Substitutions in an antibody Fv against a Spiroplasma NifU domain protein

The target was the NIF system FeS cluster assembly NifU C-terminal domain-containing protein from Spiroplasma.

Target sequence: MEIKELEQKVKDILDQLRVYVTQDGGDMEFVALKDRIVYIRLLGNCVGCGLTEITYKEGIESILFEEFPYDIDGVELIM

Starting Fv, with each chain numbered sequentially: VH: EVTLKESGPALVKPTQTLTLTCTFSGFSLSYSRGRVGWIRQPPGKALEWLANIDGEDDKSYNPSLKNRLTISKDTSKNQVVLTMTNMDPVDTATYYCARIIFFFFNVWGQGTMVTVSS VL: DIQMTQSPSSLSASVGDRVTITCLASEDIGFRLAWYQQKPGKAPKLLIYAADFLHSGVPSRFSGSGSGTDYTLTISSLQPEDFATYYCQQDFSLPFTFGGGTKVEIK

The predicted pose of the binder on its target:
């Protein structure tokens, strides 16, 4: 899969998953896809919100691994 | 590939304690990579959530059953164990374990039927 | 506890029909809703989460919609393999609760 196509598909999935973050008073954004790692930033009230940052990271990773088992190795949170 | 399988007795007498084991593969609780939950379904009836556990040993129980339920894990064996005390015929159901992503049940085991009767 | 009310409890339809199943929550659940398909003697299978996000491998004839307290599962063109019972589940707050189910029968 082309890197730009993969990146757009990842962004589309992240947009759909925002409900778990925005419900807690925050937001998230795609930062980069580098070396098979998706970098995201949590925004607003999500820092220290009702869900832990680990829960968001692991949930997103699990979804991306199911959708892109050969293209994505993980998700990392960036400040 | 993620799979889960329930094991335990098919028949339990009233007042006895039920112990169910969920053995899973394709993911691990060692690094908080997911959560495992238990759900039951009486014959012909709706699903009822029972309990969850994650890799950090964070546990949640259905409040209607809280005094009867204990959930634990053995991370080295990829197992989660549910114990339910004081079984009653109304607890007759198929019991499922499932992998949880965020808060929904992503992959389910095949289920195990538990009948509670004399 | 958040009560989930499904309607109808059962329906019969022909192959090719558009089928709509409704799930009502007793309070606003903010799109935190999943749909499951269960065939007789089998475990439930995830179809949709976050109200409208189609799970990987689920046919595109399935779709979800709704907001607040009112949610809908739609099958745009019913197929013979869609004979099953469908359940909604809120994941907004503990305890997680399910609807009573909708049994879909093929004529």
């Amino acid at each position: 899969m082309e890197i730009k196509e993969l990146e757009q598909k990842v962004k589309d999935i992240l947009d759909q998953l925002r409900v778990y973050v925005t419900q807690d008073g925050g937001d998230m954004e795609f930062v980069a896809l580098k070396d098979r790692i998706v970098y995201i930033r949590l925004l607003g009230n999500c820092v220290g919100c009702g869900l832990t940052e680990i829960t968001y990271k692991e949930g997103i990773e699990s979804i991306l691994f199911e959708e892109f088992p050969y293209d994505i190795d993980g998700v990392e949170l960036i400040m | 590939e993620v799979t889960l399988k329930e094991s335990g007795p098919a028949l339990v007498k009233p007042t006895q304690t039920l112990t169910l084991t969920c053995t899973f593969s394709g993911f691990s609780l060692s690094y908080s990579r997911g959560r495992v939950g238990w759900i039951r379904q009486p014959p012909g009836k709706a699903l009822e959530w029972l309990a969850n556990i994650d890799g950090e040993d964070d546990k949640s129980y259905n409040p209607s059953l809280k005094n009867r339920l204990t959930i634990s894990k053995d991370t080295s064996k990829n197992q989660v164990v549910l114990t339910m005390t004081n079984m009653d015929p109304v607890d007759t159901a198929t019991y499922y374990c499932a992998r949880i992503i965020f808060f929904f049940f992503n992959v389910w085991g095949q289920g195990t039927m538990v009948t509670v009767s004399s | 506890d958040i009560q989930m009310t499904q309607s109808p409890s059962s329906l019969s339809a022909s192959v090719g029909d558009r089928v709509t199943i409704t799930c009502l929550a007793s309070e606003d659940i903010g799109f935190r809703l999943a749909w499951y398909q269960q065939k007789p003697g089998k475990a439930p299978k995830l179809l949709i989460y976050a109200a409208d996000f189609l799970h990987s491998g689920v046919p595109s004839r399935f779709s979800g919609s709704g907001s607040g307290t009112d949610y809908t599962l739609t099958i745009s063109s019913l197929q013979p393999e869609d004979f099953a019972t469908y359940y909604c589940q809120q994941d907004f707050s503990l305890p997680f609760t399910f609807g009573g189910g909708t049994k879909v029968e093929i004529k």

All structures and outcomes here were computed, and none was checked by experiment.

Variant 1. Changing heavy phenylalanine 102 to asparagine made predicted affinity fall sharply. In the starting design, which served as the template, this CDR-H3 ring lay against target Leu17, Tyr20, Tyr56, Gly59 and Ile60. The variant could not be placed reliably on the target, probably because a small polar amide suits such a hydrophobic patch poorly.

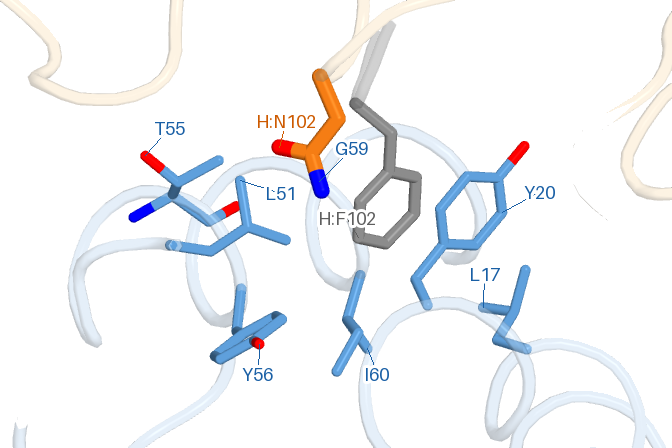
Heavy phenylalanine 102 (gray) to asparagine (orange), overlaid on the template's pose, with target residues including Leu17, Tyr20 and Tyr56 in blue. Each close-up shows one of several predicted models, with close polar atoms joined by dashes; a bond that most other predictions lack is treated as absent in the text.

Variant 2. Light aspartate 91 to alanine was predicted to be severely damaging. The CDR-L3 aspartate had touched target Tyr20 and hydrogen-bonded to it, and without it no dependable complex emerged. The carboxylate may have mattered through that bond or by organizing the surrounding loops.

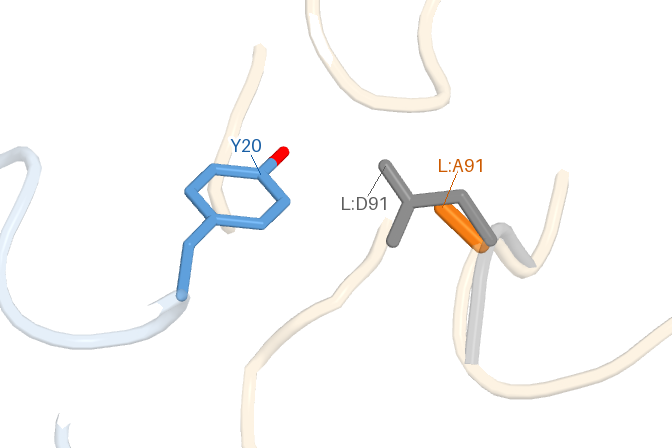
Light aspartate 91 to alanine, overlaid on the template's pose beside target Tyr20.

Variant 3. Heavy tyrosine 31 to arginine left predicted affinity about level. The CDR-H1 tyrosine had only grazed target Glu58, and arginine found no lasting partner despite its complementary charge. Elsewhere, light Arg32 gained contact with target Val19, while light Tyr49 parted from target Leu17. The template was kept.

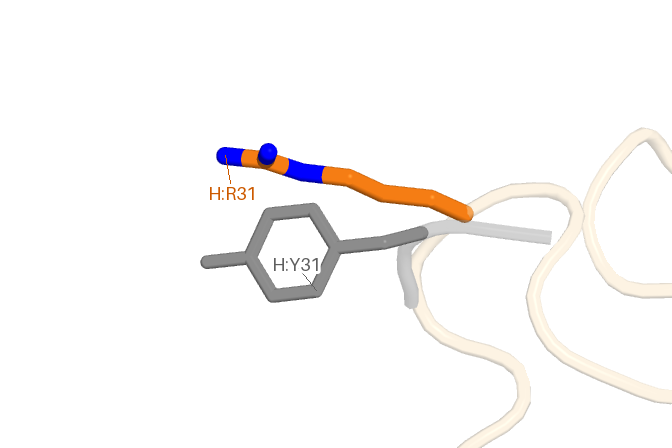
Heavy tyrosine 31 to arginine, with the template overlaid on the new pose and no target residue near enough to draw.

Variant 4. Light phenylalanine 92 to tyrosine was predicted to be tolerated, without benefit. The CDR-L3 phenylalanine had rested on target Gln23, which tyrosine hardly reached. Other shifts, including a new hydrogen bond from light Asp52 to target Gln16, may have compensated. The substitution was not carried forward.

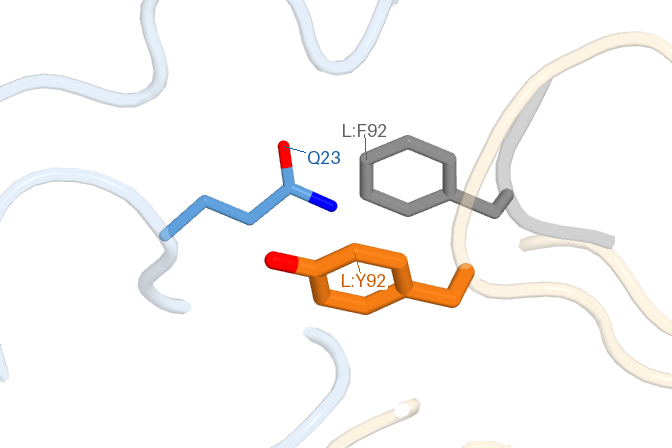
Light phenylalanine 92 to tyrosine beside target Gln23.

Variant 5. With light phenylalanine 31 changed to tyrosine, the Fv was predicted to bind about as tightly as before, and the template stood. Either ring at this CDR-L1 position lay against target Val19, suggesting that the ring supplied the contact and the hydroxyl added little.

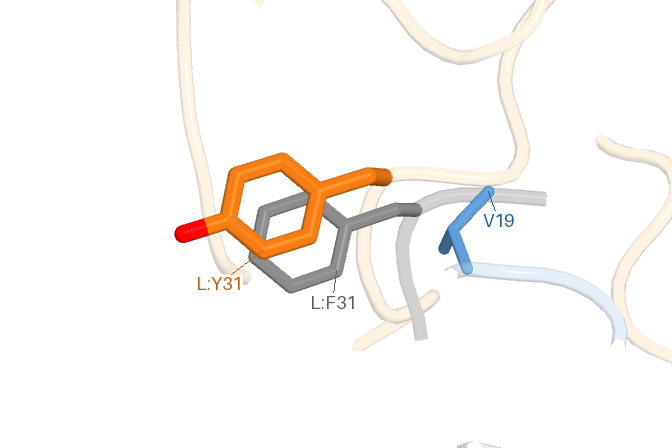
Light phenylalanine 31 to tyrosine next to target Val19.

Variant 6. Heavy arginine 33 to alanine, light glycine 30 to serine and light histidine 55 to glutamine together left predicted affinity essentially unchanged. Heavy Arg33 had skimmed target Glu58 and Ser62, whereas alanine met target Thr55 and made a backbone hydrogen bond to Glu58. Light Ser30 stayed at the fringe of target Val19, and light Gln55 preserved histidine's hydrogen bond to target Glu66. The template was retained.

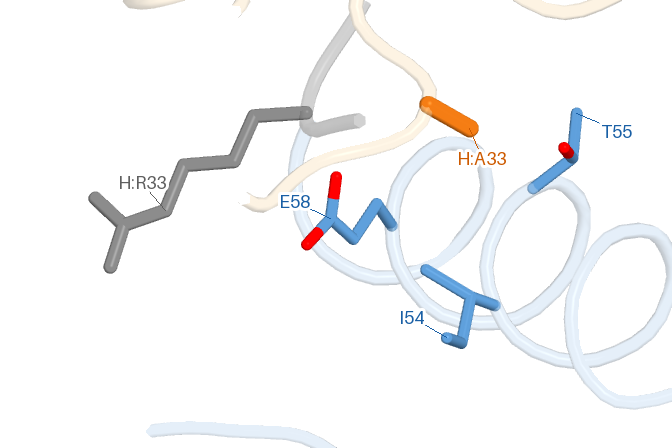
Heavy arginine 33 to alanine near target Ile54, Thr55 and Glu58, with the template overlaid on the new pose.

Variant 7. The combination of heavy serine 32 to isoleucine, light serine 56 to leucine and light phenylalanine 92 to asparagine was predicted to bind far more weakly. Heavy Ser32 had brushed target Glu58, light Ser56 had brushed target Glu66 and Glu67, and light Phe92 had leaned on target Gln23. No trustworthy pose resulted. Greasy bulk beside glutamates or loss of the ring could have been responsible, but the effects could not be separated.

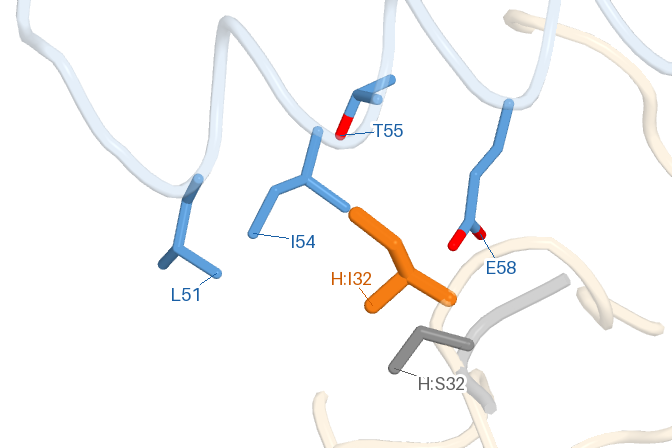
Heavy serine 32 to isoleucine with target Leu51, Ile54, Thr55 and Glu58.

Variant 8. Heavy arginine 99 to threonine was predicted to be neutral, so the template stayed. The CDR-H3 arginine had formed a hydrogen bond to target Ser62 and a salt bridge with target Glu66, and threonine kept neither. These bonds were perhaps worth little overall, as is common where water competes for charged groups.

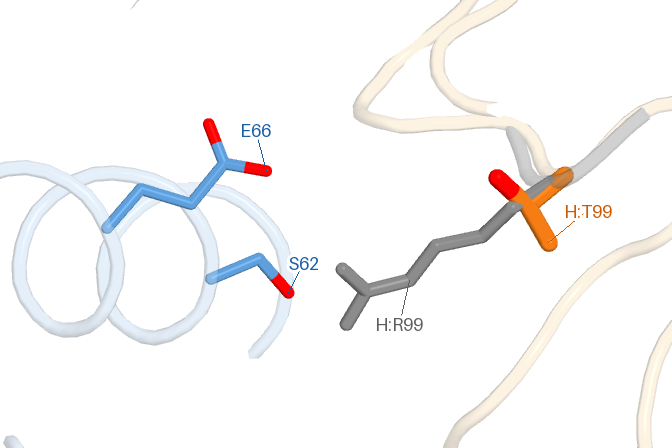
Heavy arginine 99 to threonine with target Ser62 and Glu66.

Variant 9. Changing heavy arginine 33 to glutamine scarcely moved predicted affinity. Glancing contacts with target Glu58 and Ser62 gave way to a backbone hydrogen bond to Glu58, as with alanine. That bond apparently needed no particular side chain, and the glutamine was not adopted.

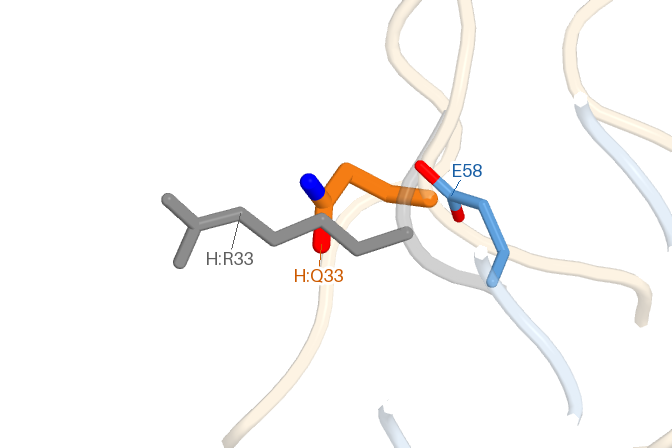
Heavy arginine 33 to glutamine beside target Glu58.

Variant 10. Changing heavy phenylalanine 102 to leucine made predicted affinity rise. Leucine kept the contacts with target Tyr20, Tyr56 and Gly59 but gave up Leu17 and Ile60. Meanwhile, light Asp52 hydrogen-bonded to target Gln16, light Phe92 gained a backbone hydrogen bond to target Gln23, and light Arg32 reached target Val19. A smaller side chain that, unlike asparagine, remained hydrophobic may have let the Fv settle better. This variant became the template.

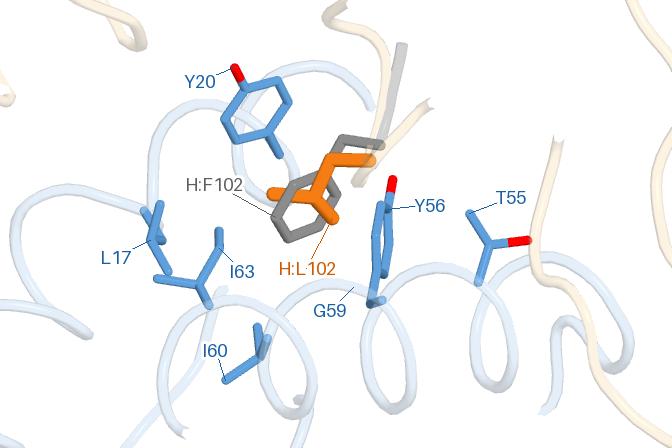
Heavy phenylalanine 102 to leucine among target residues including Leu17, Tyr20, Tyr56, Gly59 and Ile60.

Variant 11. Heavy phenylalanine 103 to aspartate, light arginine 32 to lysine and light phenylalanine 92 to tyrosine were together predicted to be highly damaging. Heavy Phe103 had touched target Tyr20, light Arg32 had lain along target Val19 and Tyr20, and both light residues had hydrogen-bonded to target Gln23. The variant's placement was uncertain. Because light Tyr92 had been tolerated on the earlier template, suspicion fell on the other two substitutions, though neither was isolated.

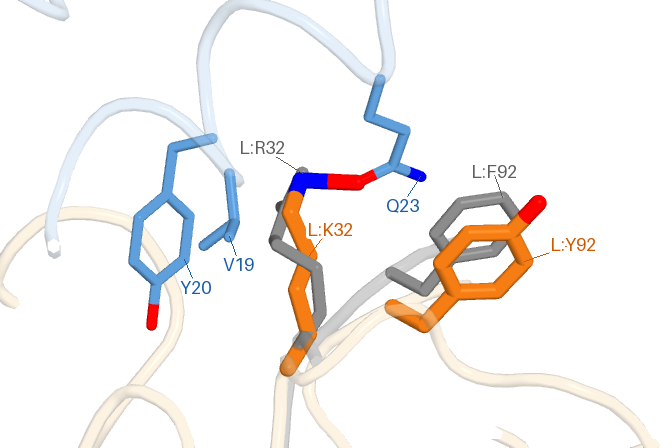
Light arginine 32 to lysine and light phenylalanine 92 to tyrosine near target Val19, Tyr20 and Gln23.

Variant 12. With heavy arginine 33 to alanine, light glycine 30 to serine and light histidine 55 to glutamine applied to the current template, the Fv was predicted to bind more tightly. Here heavy Arg33 had contacted target Leu51, Ile54 and Glu58; alanine contacted Thr55 and Glu58 and kept the backbone bond to Glu58. Contacts at the two light positions were unchanged. New backbone hydrogen bonds joined heavy Ser32 to target Glu58 and light Ala50 to target Tyr20, while light Asp91 lost its hold on Tyr20. No single substitution could be credited, and all three entered the template. Their neutrality in variant 6 suggested that the benefit depended on heavy Leu102.

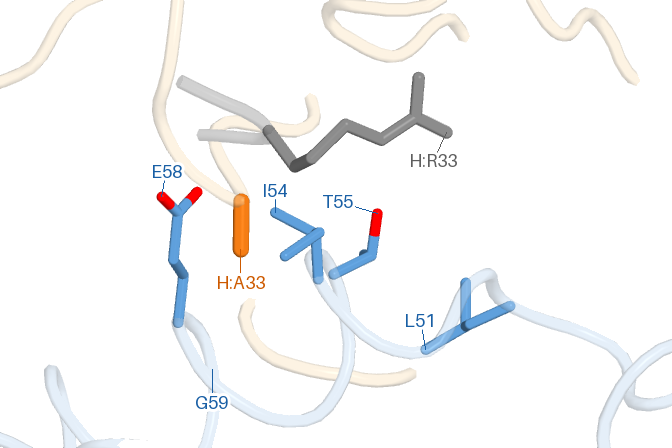
Heavy arginine 33 to alanine with target Leu51, Ile54, Thr55, Glu58 and Gly59.

Variant 13. Light arginine 32 to leucine brought a steep fall in predicted affinity. The CDR-L1 arginine had pressed against target Val19 and Tyr20 while hydrogen-bonding to Gln23, and the variant yielded no convincing complex. Leucine offers nonpolar surface but lacks arginine's reach and polar tip, which this site probably needed.

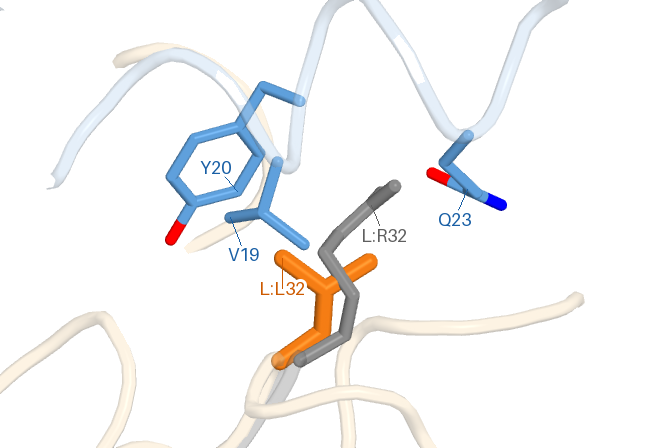
Light arginine 32 to leucine beside target Val19, Tyr20 and Gln23.

Variant 14. With light aspartate 91 changed to tyrosine, the Fv was predicted to bind much more weakly and had no reliable pose. By now the aspartate only grazed target Tyr20, so direct contacts did not explain the loss. Since both a smaller and a larger replacement fared badly, it may have supported the shape of the binding site.

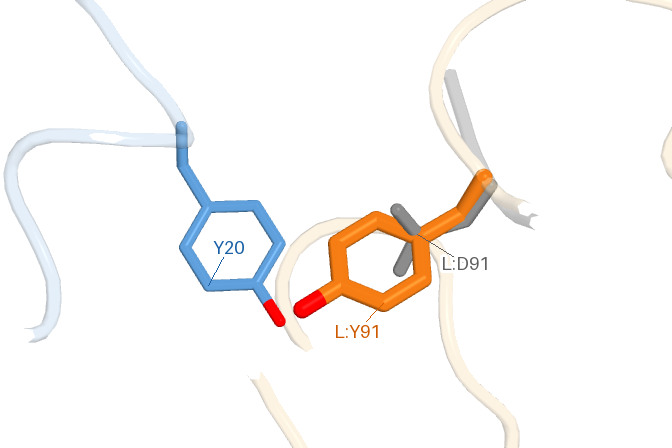
Light aspartate 91 to tyrosine, overlaid on the template's pose near target Tyr20.

Variant 15. Light tyrosine 49 to histidine was predicted to be advantageous. This framework tyrosine had sat against target Tyr20 and Ile63. Histidine stayed on Tyr20 and added a hydrogen bond to it, while light Phe53 took over the contact with Ile63. The compact ring plausibly placed a nitrogen where it could pair with the target tyrosine. The substitution was carried into the template.

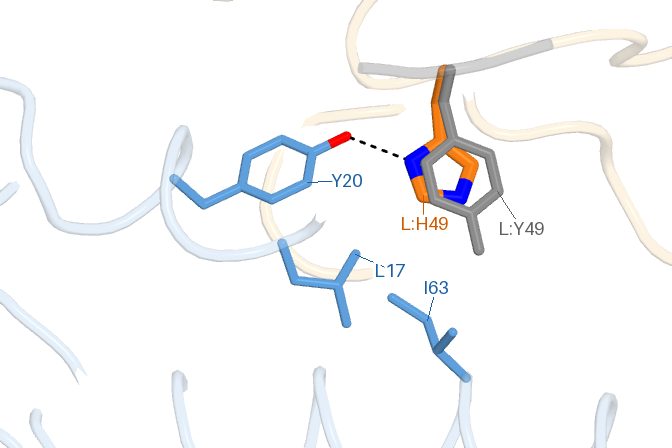
Light tyrosine 49 to histidine with target Leu17, Tyr20 and Ile63.

Variant 16. Light phenylalanine 92 to methionine made no appreciable difference to predicted affinity and was not kept. Methionine still rested on target Gln23, although the backbone hydrogen bond disappeared. A sizeable side chain seemed sufficient here, whether aromatic or not.

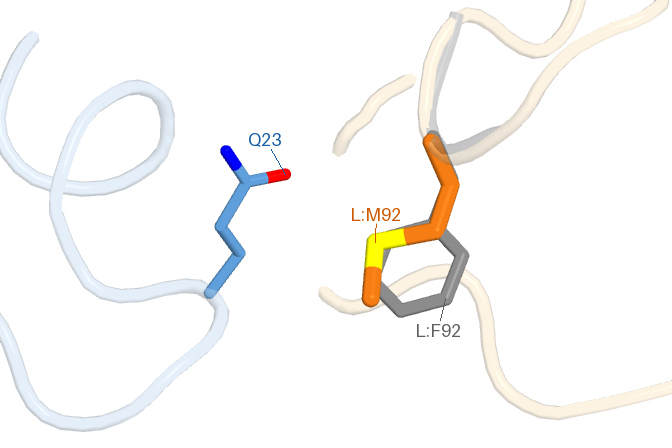
Light phenylalanine 92 to methionine next to target Gln23.

The best design overall was variant 15, which had a confidently modelled interface and was predicted to bind far more tightly than the start. It carried heavy Ala33 and Leu102 with light Ser30, His49 and Gln55.

Final sequence: VH: EVTLKESGPALVKPTQTLTLTCTFSGFSLSYSAGRVGWIRQPPGKALEWLANIDGEDDKSYNPSLKNRLTISKDTSKNQVVLTMTNMDPVDTATYYCARIILFFFNVWGQGTMVTVSS VL: DIQMTQSPSSLSASVGDRVTITCLASEDISFRLAWYQQKPGKAPKLLIHAADFLQSGVPSRFSGSGSGTDYTLTISSLQPEDFATYYCQQDFSLPFTFGGGTKVEIK

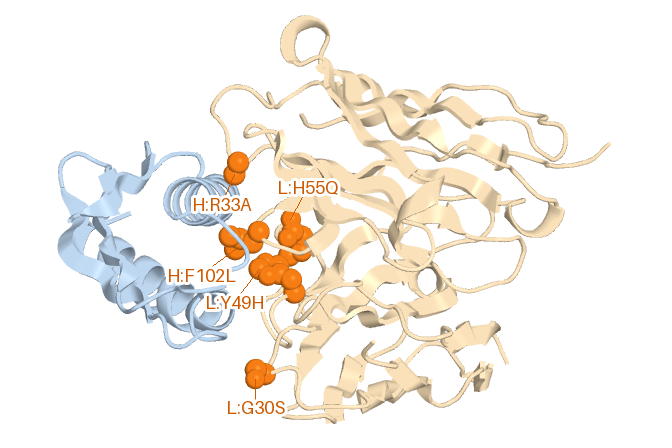
The final complex, with the target pale blue, the binder pale orange and the side chains that differ from the start as orange spheres.

The predictions favored a binder that surrounded target Tyr20 with both chains. On the heavy side, this meant hydrophobic residues at positions 101 to 104, covering target Tyr20, Leu51, Tyr56, Gly59 and Ile63, with leucine preferred to phenylalanine at 102. On the light side, it meant arginine at 32 to span target Val19, Tyr20 and Gln23, histidine at 49 to hydrogen-bond to Tyr20 alongside light Ala50, and aspartate retained at 91. Light Phe53, never varied, covered a neighboring patch that included target Ile13, Leu17 and Ile63. Heavy Ala33 with light Ser30 and Gln55 was favored as a set, and only once heavy Leu102 was present.

The predictions were permissive toward the single substitutions tried at heavy 31 and 99 and at light 31 and 92. They argued against a small polar residue at heavy 102, against replacing light Arg32 or Asp91 and, less certainly, against a negative charge at heavy 103 or hydrophobic bulk beside the target's glutamates.